The target is a YmaF family protein from Bacillales.

Target sequence: MKQPVIGILYHADPPTSGEPRNEDHTHELYLIEWDGRPPHVHDFAGITSFDAGHRHRYAGTTGPAPSGVPHTHDYYTVTTLNQGHTHVLQGRTGPAVPLPGGGHYHLFAGVSTVNGRPPHTHHYRGRTGHAHP

Starting minibinder: LIYIARREVTRDGDRATITLYAEDGRTVRYRLRVYRQSPSRRRSLIIAAADADVSDDGYLIIPLRFDDGTRYLAVIPLRELFQ

Computed backbone of the complex, before any changes:
Amino acid sequence: MKQPVIGILYHADPPTSGEPRNEDHTHELYLIEWDGRPPHVHDFAGITSFDAGHRHRYAGTTGPAPSGVPHTHDYYTVTTLNQGHTHVLQGRTGPAVPLPGGGHYHLFAGVSTVNGRPPHTHHYRGRTGHAHP
Amino acid sequence: LIYIARREVTRDGDRATITLYAEDGRTVRYRLRVYRQSPSRRRSLIIAAADADVSDDGYLIIPLRFDDGTRYLAVIPLRELFQ
């Protein structure tokens, strides 16, 4: 069974000028095989669950992902300011869901970061809009 | 927001090293070592990353090609590089 490439390692050499020496940094990233088409994104918007006496609205654009292959998108957005605070919504979408007429969307769901007085979270879920470059 | 002024690709055995420079075009911000891992294949070199770009929404996008002609896309949220 064929496996995707699943790793990128960072090595940070010392800066060439003007900066202190750094120790190596290592990150592992997932490479996705693709057909070379331009990557795409999706817009999304919604309203969180009602918690701690209020809701927040949110809107954003996913990170890019390869076209023409199975994929998901990273997302990151900050909600509206309500009751004196915001929350971060971040994660990855589900897989592409094909539309009968062509194109696709993704489902997403999660729990926000903790914020507010008293500290609380909100749940959120939805689906993205159309893919676009 | 993070700006990558240019990148440079060198080969190092079975891996490619992509050097990412800050706005001054001289200060190394990161070196990315990229390789293909496959349980059923011999190792392949990374042969192209010249078209790396940063999206308006803060994602580093690196198109890659291996020597067997397969293509990959690496997508890195910049917020993860500068924690």

All structures and binding effects described here are computational predictions, not measurements.

## Round 1: Y59->N

Swap in Y59->N and the binder is predicted to bind far more weakly than the starting design, which serves as the reference. Y59, on binder strand 5, rests against target G63, P64 and D74 and hydrogen bonds to D74. With asparagine, no reliable binding pose emerges. It can form hydrogen bonds, but probably lacks the reach and broad packing surface of tyrosine.

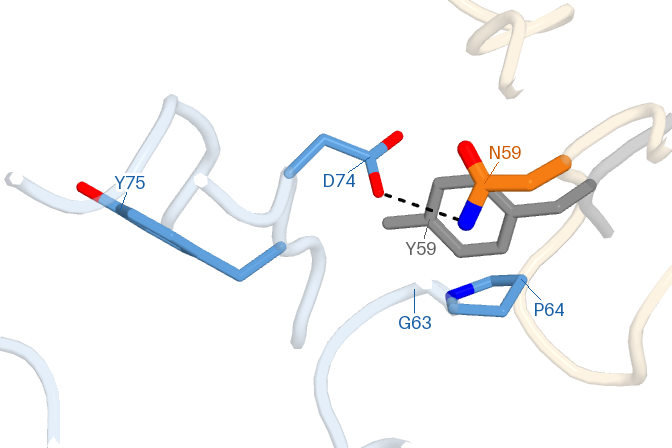
Y59->N, with the old side chain in gray, the new one in orange, and target G63, P64, D74 and Y75 in blue. In every panel, a dashed line is a polar contact in that particular model; the description keeps to bonds found in a majority of the models.

## Round 2: R79->S

When R79->S is modeled, the complex is destabilized. R79, in a binder loop, forms a salt bridge with target D74 and lies against target Y76. Serine is short and neutral, so it presumably gives up both interactions, and the binder's placement becomes uncertain.

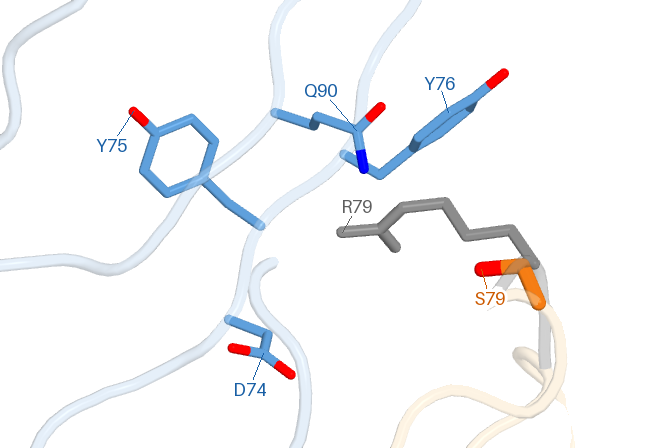
R79->S beside target D74, Y75, Y76 and Q90.

## Round 3: R33->M + Y59->A

Variant R33->M + Y59->A is predicted to be strongly affinity-lowering. R33, on binder strand 3, only grazes target I8 and L9, whereas alanine at 59 removes the ring that meets target G63, P64 and D74. No dependable pose results. Round 1 makes the lost tyrosine the likelier cause, although methionine may contribute.

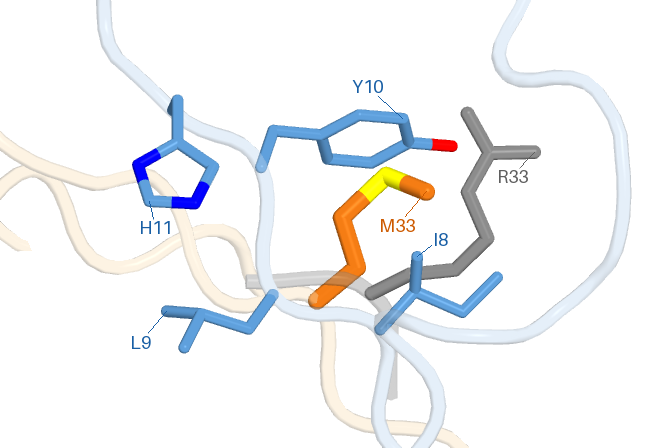
R33->M near target I8, L9, Y10 and H11.

## Round 4: Q37->L + L64->F

Swap in Q37->L + L64->F and predicted binding is about the same as for the reference. Leucine at loop position 37 turns a glancing contact with target I6 into hydrophobic packing. On strand 5, phenylalanine meets target L31 as leucine did. The extra nonpolar surface brings no clear net benefit, and neither substitution is kept.

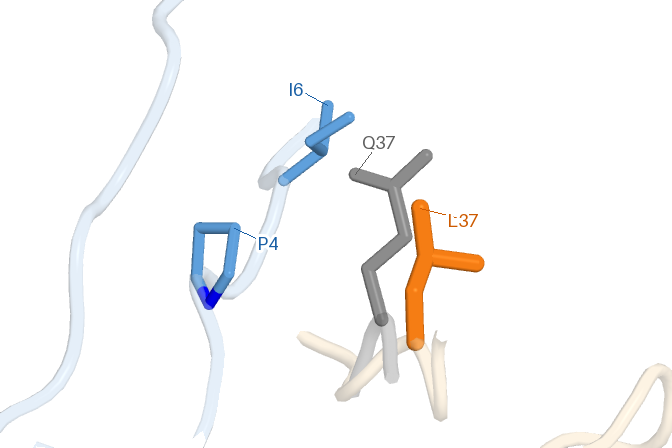
Q37->L beside target P4 and I6.

## Round 5: R79->H

When R79->H is modeled, the complex is less stable than the reference. Histidine is shorter than arginine and mostly uncharged at neutral pH, making it a poor salt bridge partner for target D74. Its ring could in principle meet target Y76, but the pose is too uncertain to show this.

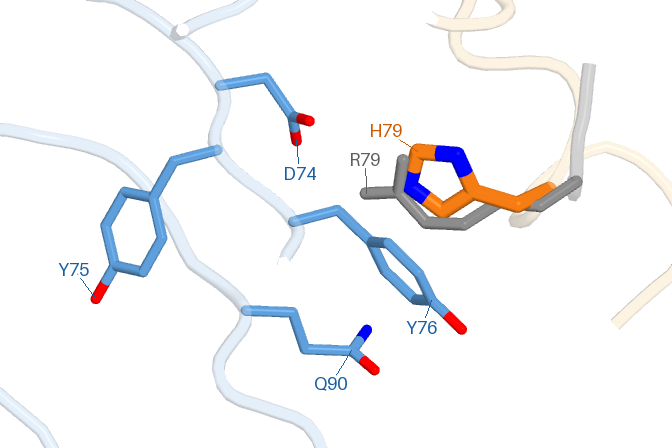
R79->H with target D74, Y75, Y76 and Q90.

## Round 6: L73->Y + V75->R

Variant L73->Y + V75->R is computed to lower affinity sharply. On binder strand 6, L73 fits against target W34 and P66 and shares a backbone hydrogen bond with target I32, while V75 contacts target P64. The variant has no convincing pose. Added bulk and charge may suit this nonpolar patch poorly, though the two effects cannot be separated.

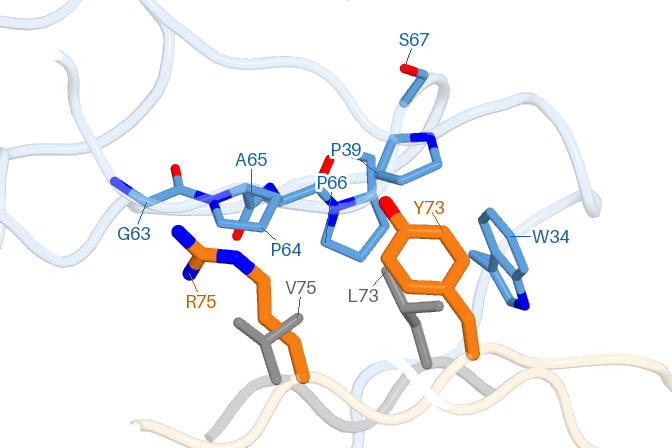
L73->Y + V75->R laid onto the reference pose, near target W34, P64 and P66.

## Round 7: L73->G

Swap in L73->G and the design is expected to be a much weaker binder. Glycine could still make the backbone hydrogen bond to target I32, but it has no side chain to offer target W34 and P66, and it tends to loosen strands. Either shortcoming could explain why the binder can no longer be placed reliably.

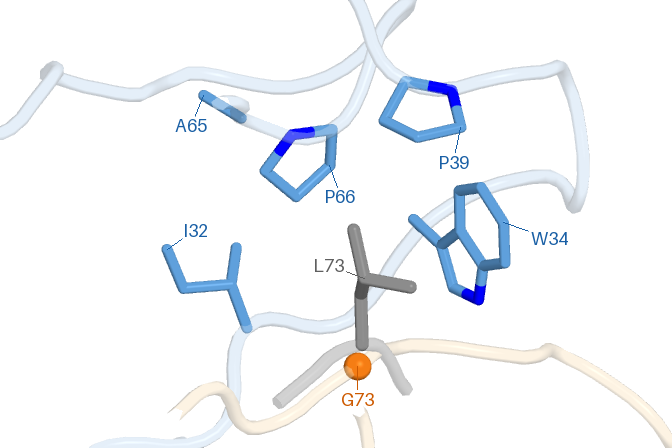
L73->G laid onto the reference pose, near target I32, W34 and P66.

## Round 8: R79->E

When R79->E is modeled, the complex loses stability. Glutamate puts a negative charge where arginine paired with target D74, which already has binder E80 nearby, and the pose becomes doubtful. Repulsion is plausible, but serine and histidine also fall short, so the shared cause is probably the loss of arginine's interactions.

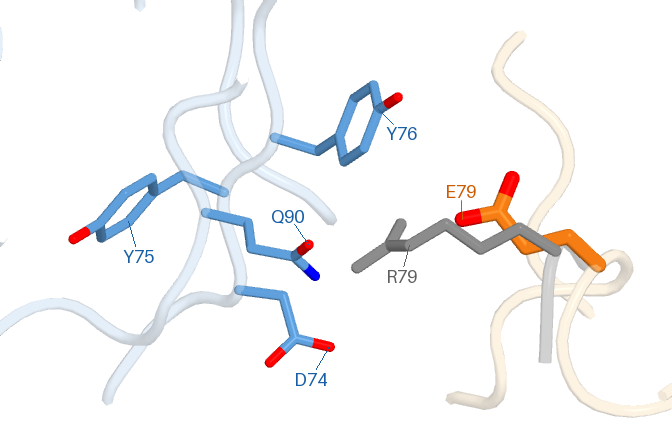
R79->E near target D74, Y75, Y76 and Q90.

## Round 9: L32->Q

Variant L32->Q is predicted to be affinity-lowering. L32, on binder strand 3, only brushes target I8, L9 and Y10, and the variant has no trustworthy pose, so the contacts explain little. Polar glutamine may suit this largely nonpolar stretch poorly, or may disturb the binder's own fold.

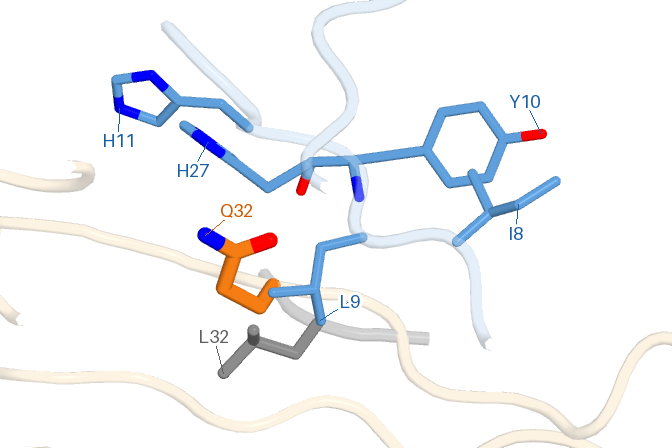
L32->Q among target I8, L9, Y10, H11 and H27.

## Round 10: L32->E + P77->E

Swap in L32->E + P77->E and predicted binding ends up far weaker. One new charge sits by target I8, L9 and Y10. The other replaces a strand 6 proline that lightly touches acidic target D74. Both settings seem unfavorable for glutamate, but the pose is unresolved and neither substitution is tested alone.

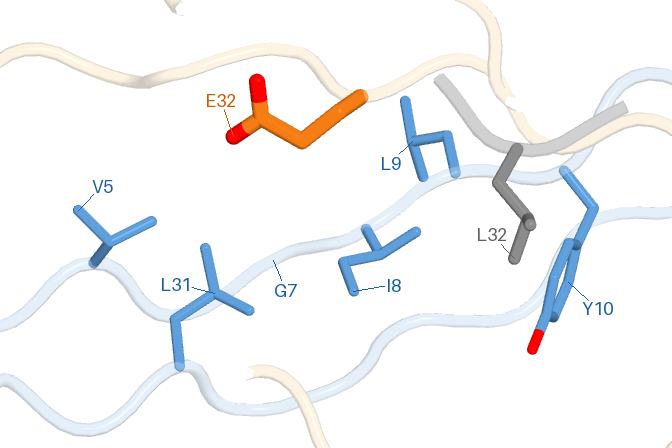
L32->E laid onto the reference pose, with target residues including I8, L9 and Y10.

## Round 11: Y35->A

When Y35->A is modeled, the complex is essentially unaffected. Y35, on binder strand 3, makes only marginal contact with target V5 and G7, and alanine makes no consistent contact. The ring appears dispensable in this design, but removing it gains nothing, so the reference stands.

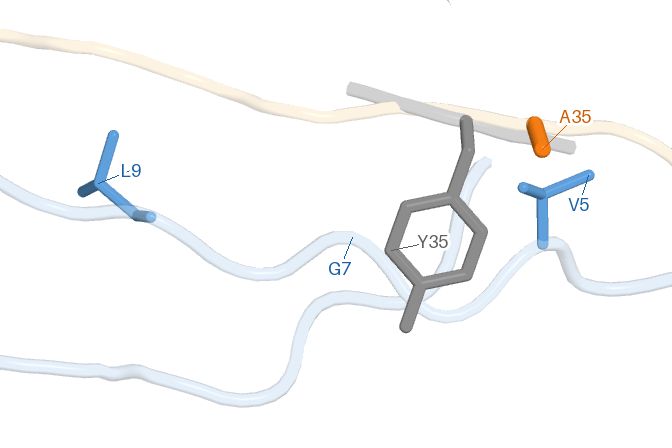
Y35->A near target V5, G7 and L9.

## Round 12: L32->Y + L73->S

Variant L32->Y + L73->S is computed to be strongly affinity-lowering. Tyrosine adds bulk beside target I8, L9 and Y10, while small, polar serine replaces the leucine against target W34 and P66. No clear pose is found. Both binder positions are sensitive to single substitutions, so either change could be responsible.

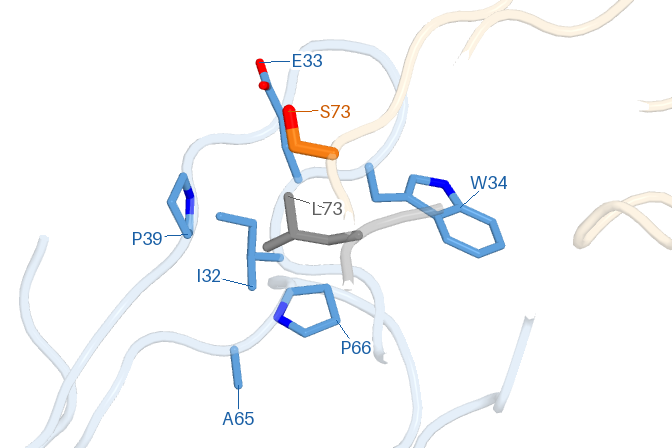
L73->S with target residues including I32, W34 and P66.

## Round 13: Y30->R + L73->I

Swap in Y30->R + L73->I and the design is predicted to be a far stronger binder. It becomes the reference. On strand 3, R30 reaches target H11, whereas tyrosine had no steady partner. I73 keeps the backbone bond to target I32 and the packing against target W34 and P66, and its beta-branched shape generally favors strands.

Elsewhere, binder R15 gains a hydrogen bond to target Y10, and binder R36 and Q37 settle against target L31 and I6, respectively. This suggests a closer overall fit, though neither substitution can be credited alone.

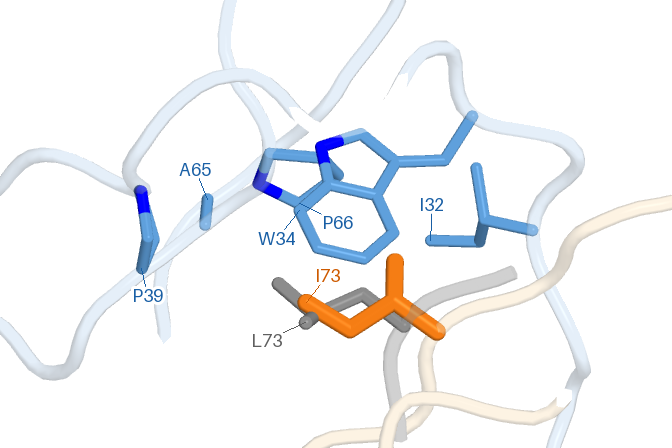
L73->I among target I32, W34, P39, A65 and P66.

## Round 14: R33->T

When R33->T is modeled on the new reference, the complex is destabilized. In that reference, binder R33 shares a backbone hydrogen bond with target Y10 and lies along target Y10 and A12. Threonine keeps the bond but loses the packing, probably because it is too short. Binder R15, R30 and R31 also lose their respective contacts with target Y10, H11 and A12. Arginine stays.

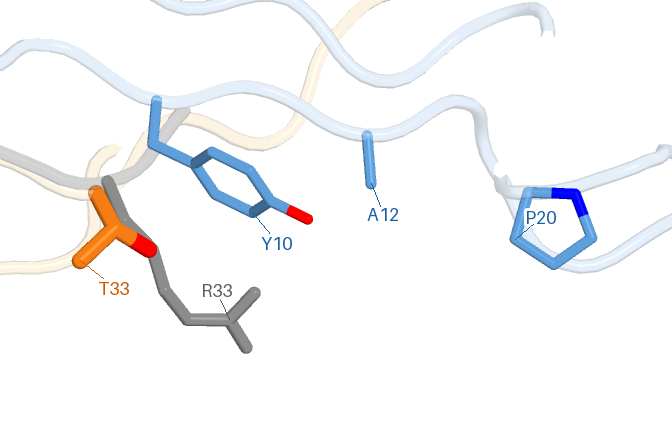
R33->T near target Y10, A12 and P20.

## Round 15: P63->D

Variant P63->D is predicted to be strongly affinity-enhancing and becomes the reference. On binder strand 5, aspartate touches target W34 just as proline did, so the local contact does not explain the gain. Binder V34, T70 and R71 gain packing against target L9, E33 and W34, respectively, although binder R15 loses its hydrogen bond to target Y10. Removing proline's backbone constraint may let the strands seat better.

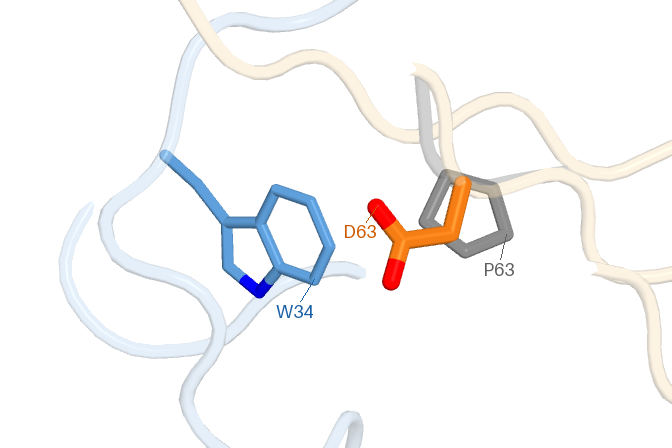
P63->D beside target W34.

## Round 16: R33->W

Swap in R33->W and the binder is expected to bind far more weakly, so the reference is retained. Tryptophan keeps the backbone bond and packing with target Y10 but misses target A12, and binder I76 loses contact with target L9. Threonine also misses A12, suggesting that arginine's long, flexible chain spans this site better than a short branch or a rigid ring. Its charge may matter too.

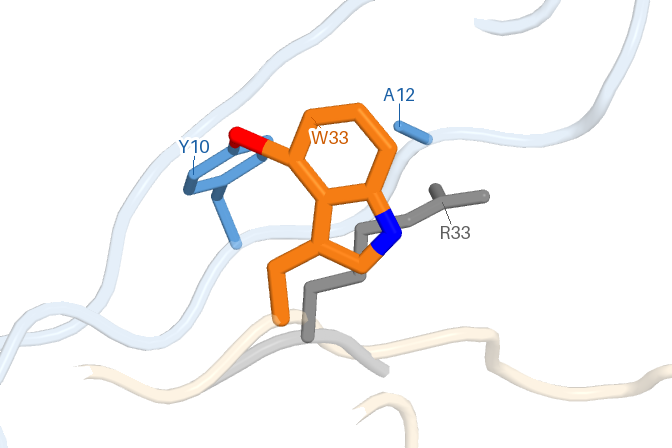
R33->W beside target Y10 and A12.

## What the predictions favor

The best design carries Y30->R + P63->D + L73->I and is predicted to bind far more strongly than the starting design, with a confidently modeled interface.

Final sequence: LIYIARREVTRDGDRATITLYAEDGRTVRRRLRVYRQSPSRRRSLIIAAADADVSDDGYLIIDLRFDDGTRYIAVIPLRELFQ

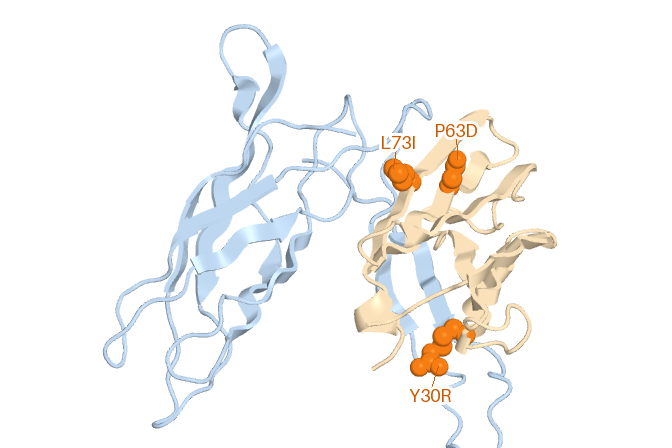
The final complex, with the target in pale blue, the binder in pale orange and the substituted side chains as orange spheres.

The predictions favor a binder that pairs backbones with two target segments: binder residues 31, 33, 35 and 37 with target A12, Y10, I8 and I6, and binder residues 71 and 73 with target W34 and I32. Among the side chains tried, they prefer tyrosine at 59 and arginine at 79 around target D74, arginine at 33 across target Y10 and A12, and leucine at 32 by target L9. Position 73 favors a branched aliphatic residue against target W34 and P66, with isoleucine doing best in combination with arginine at 30. Aspartate is preferred over proline at 63.

Positions 35, 37 and 64 tolerate the changes tried in the starting design. The predictions argue against shrinking 59 or 73, making 32 polar, replacing arginine at 33 or 79, and combining extra bulk at 73 with a charge at 75.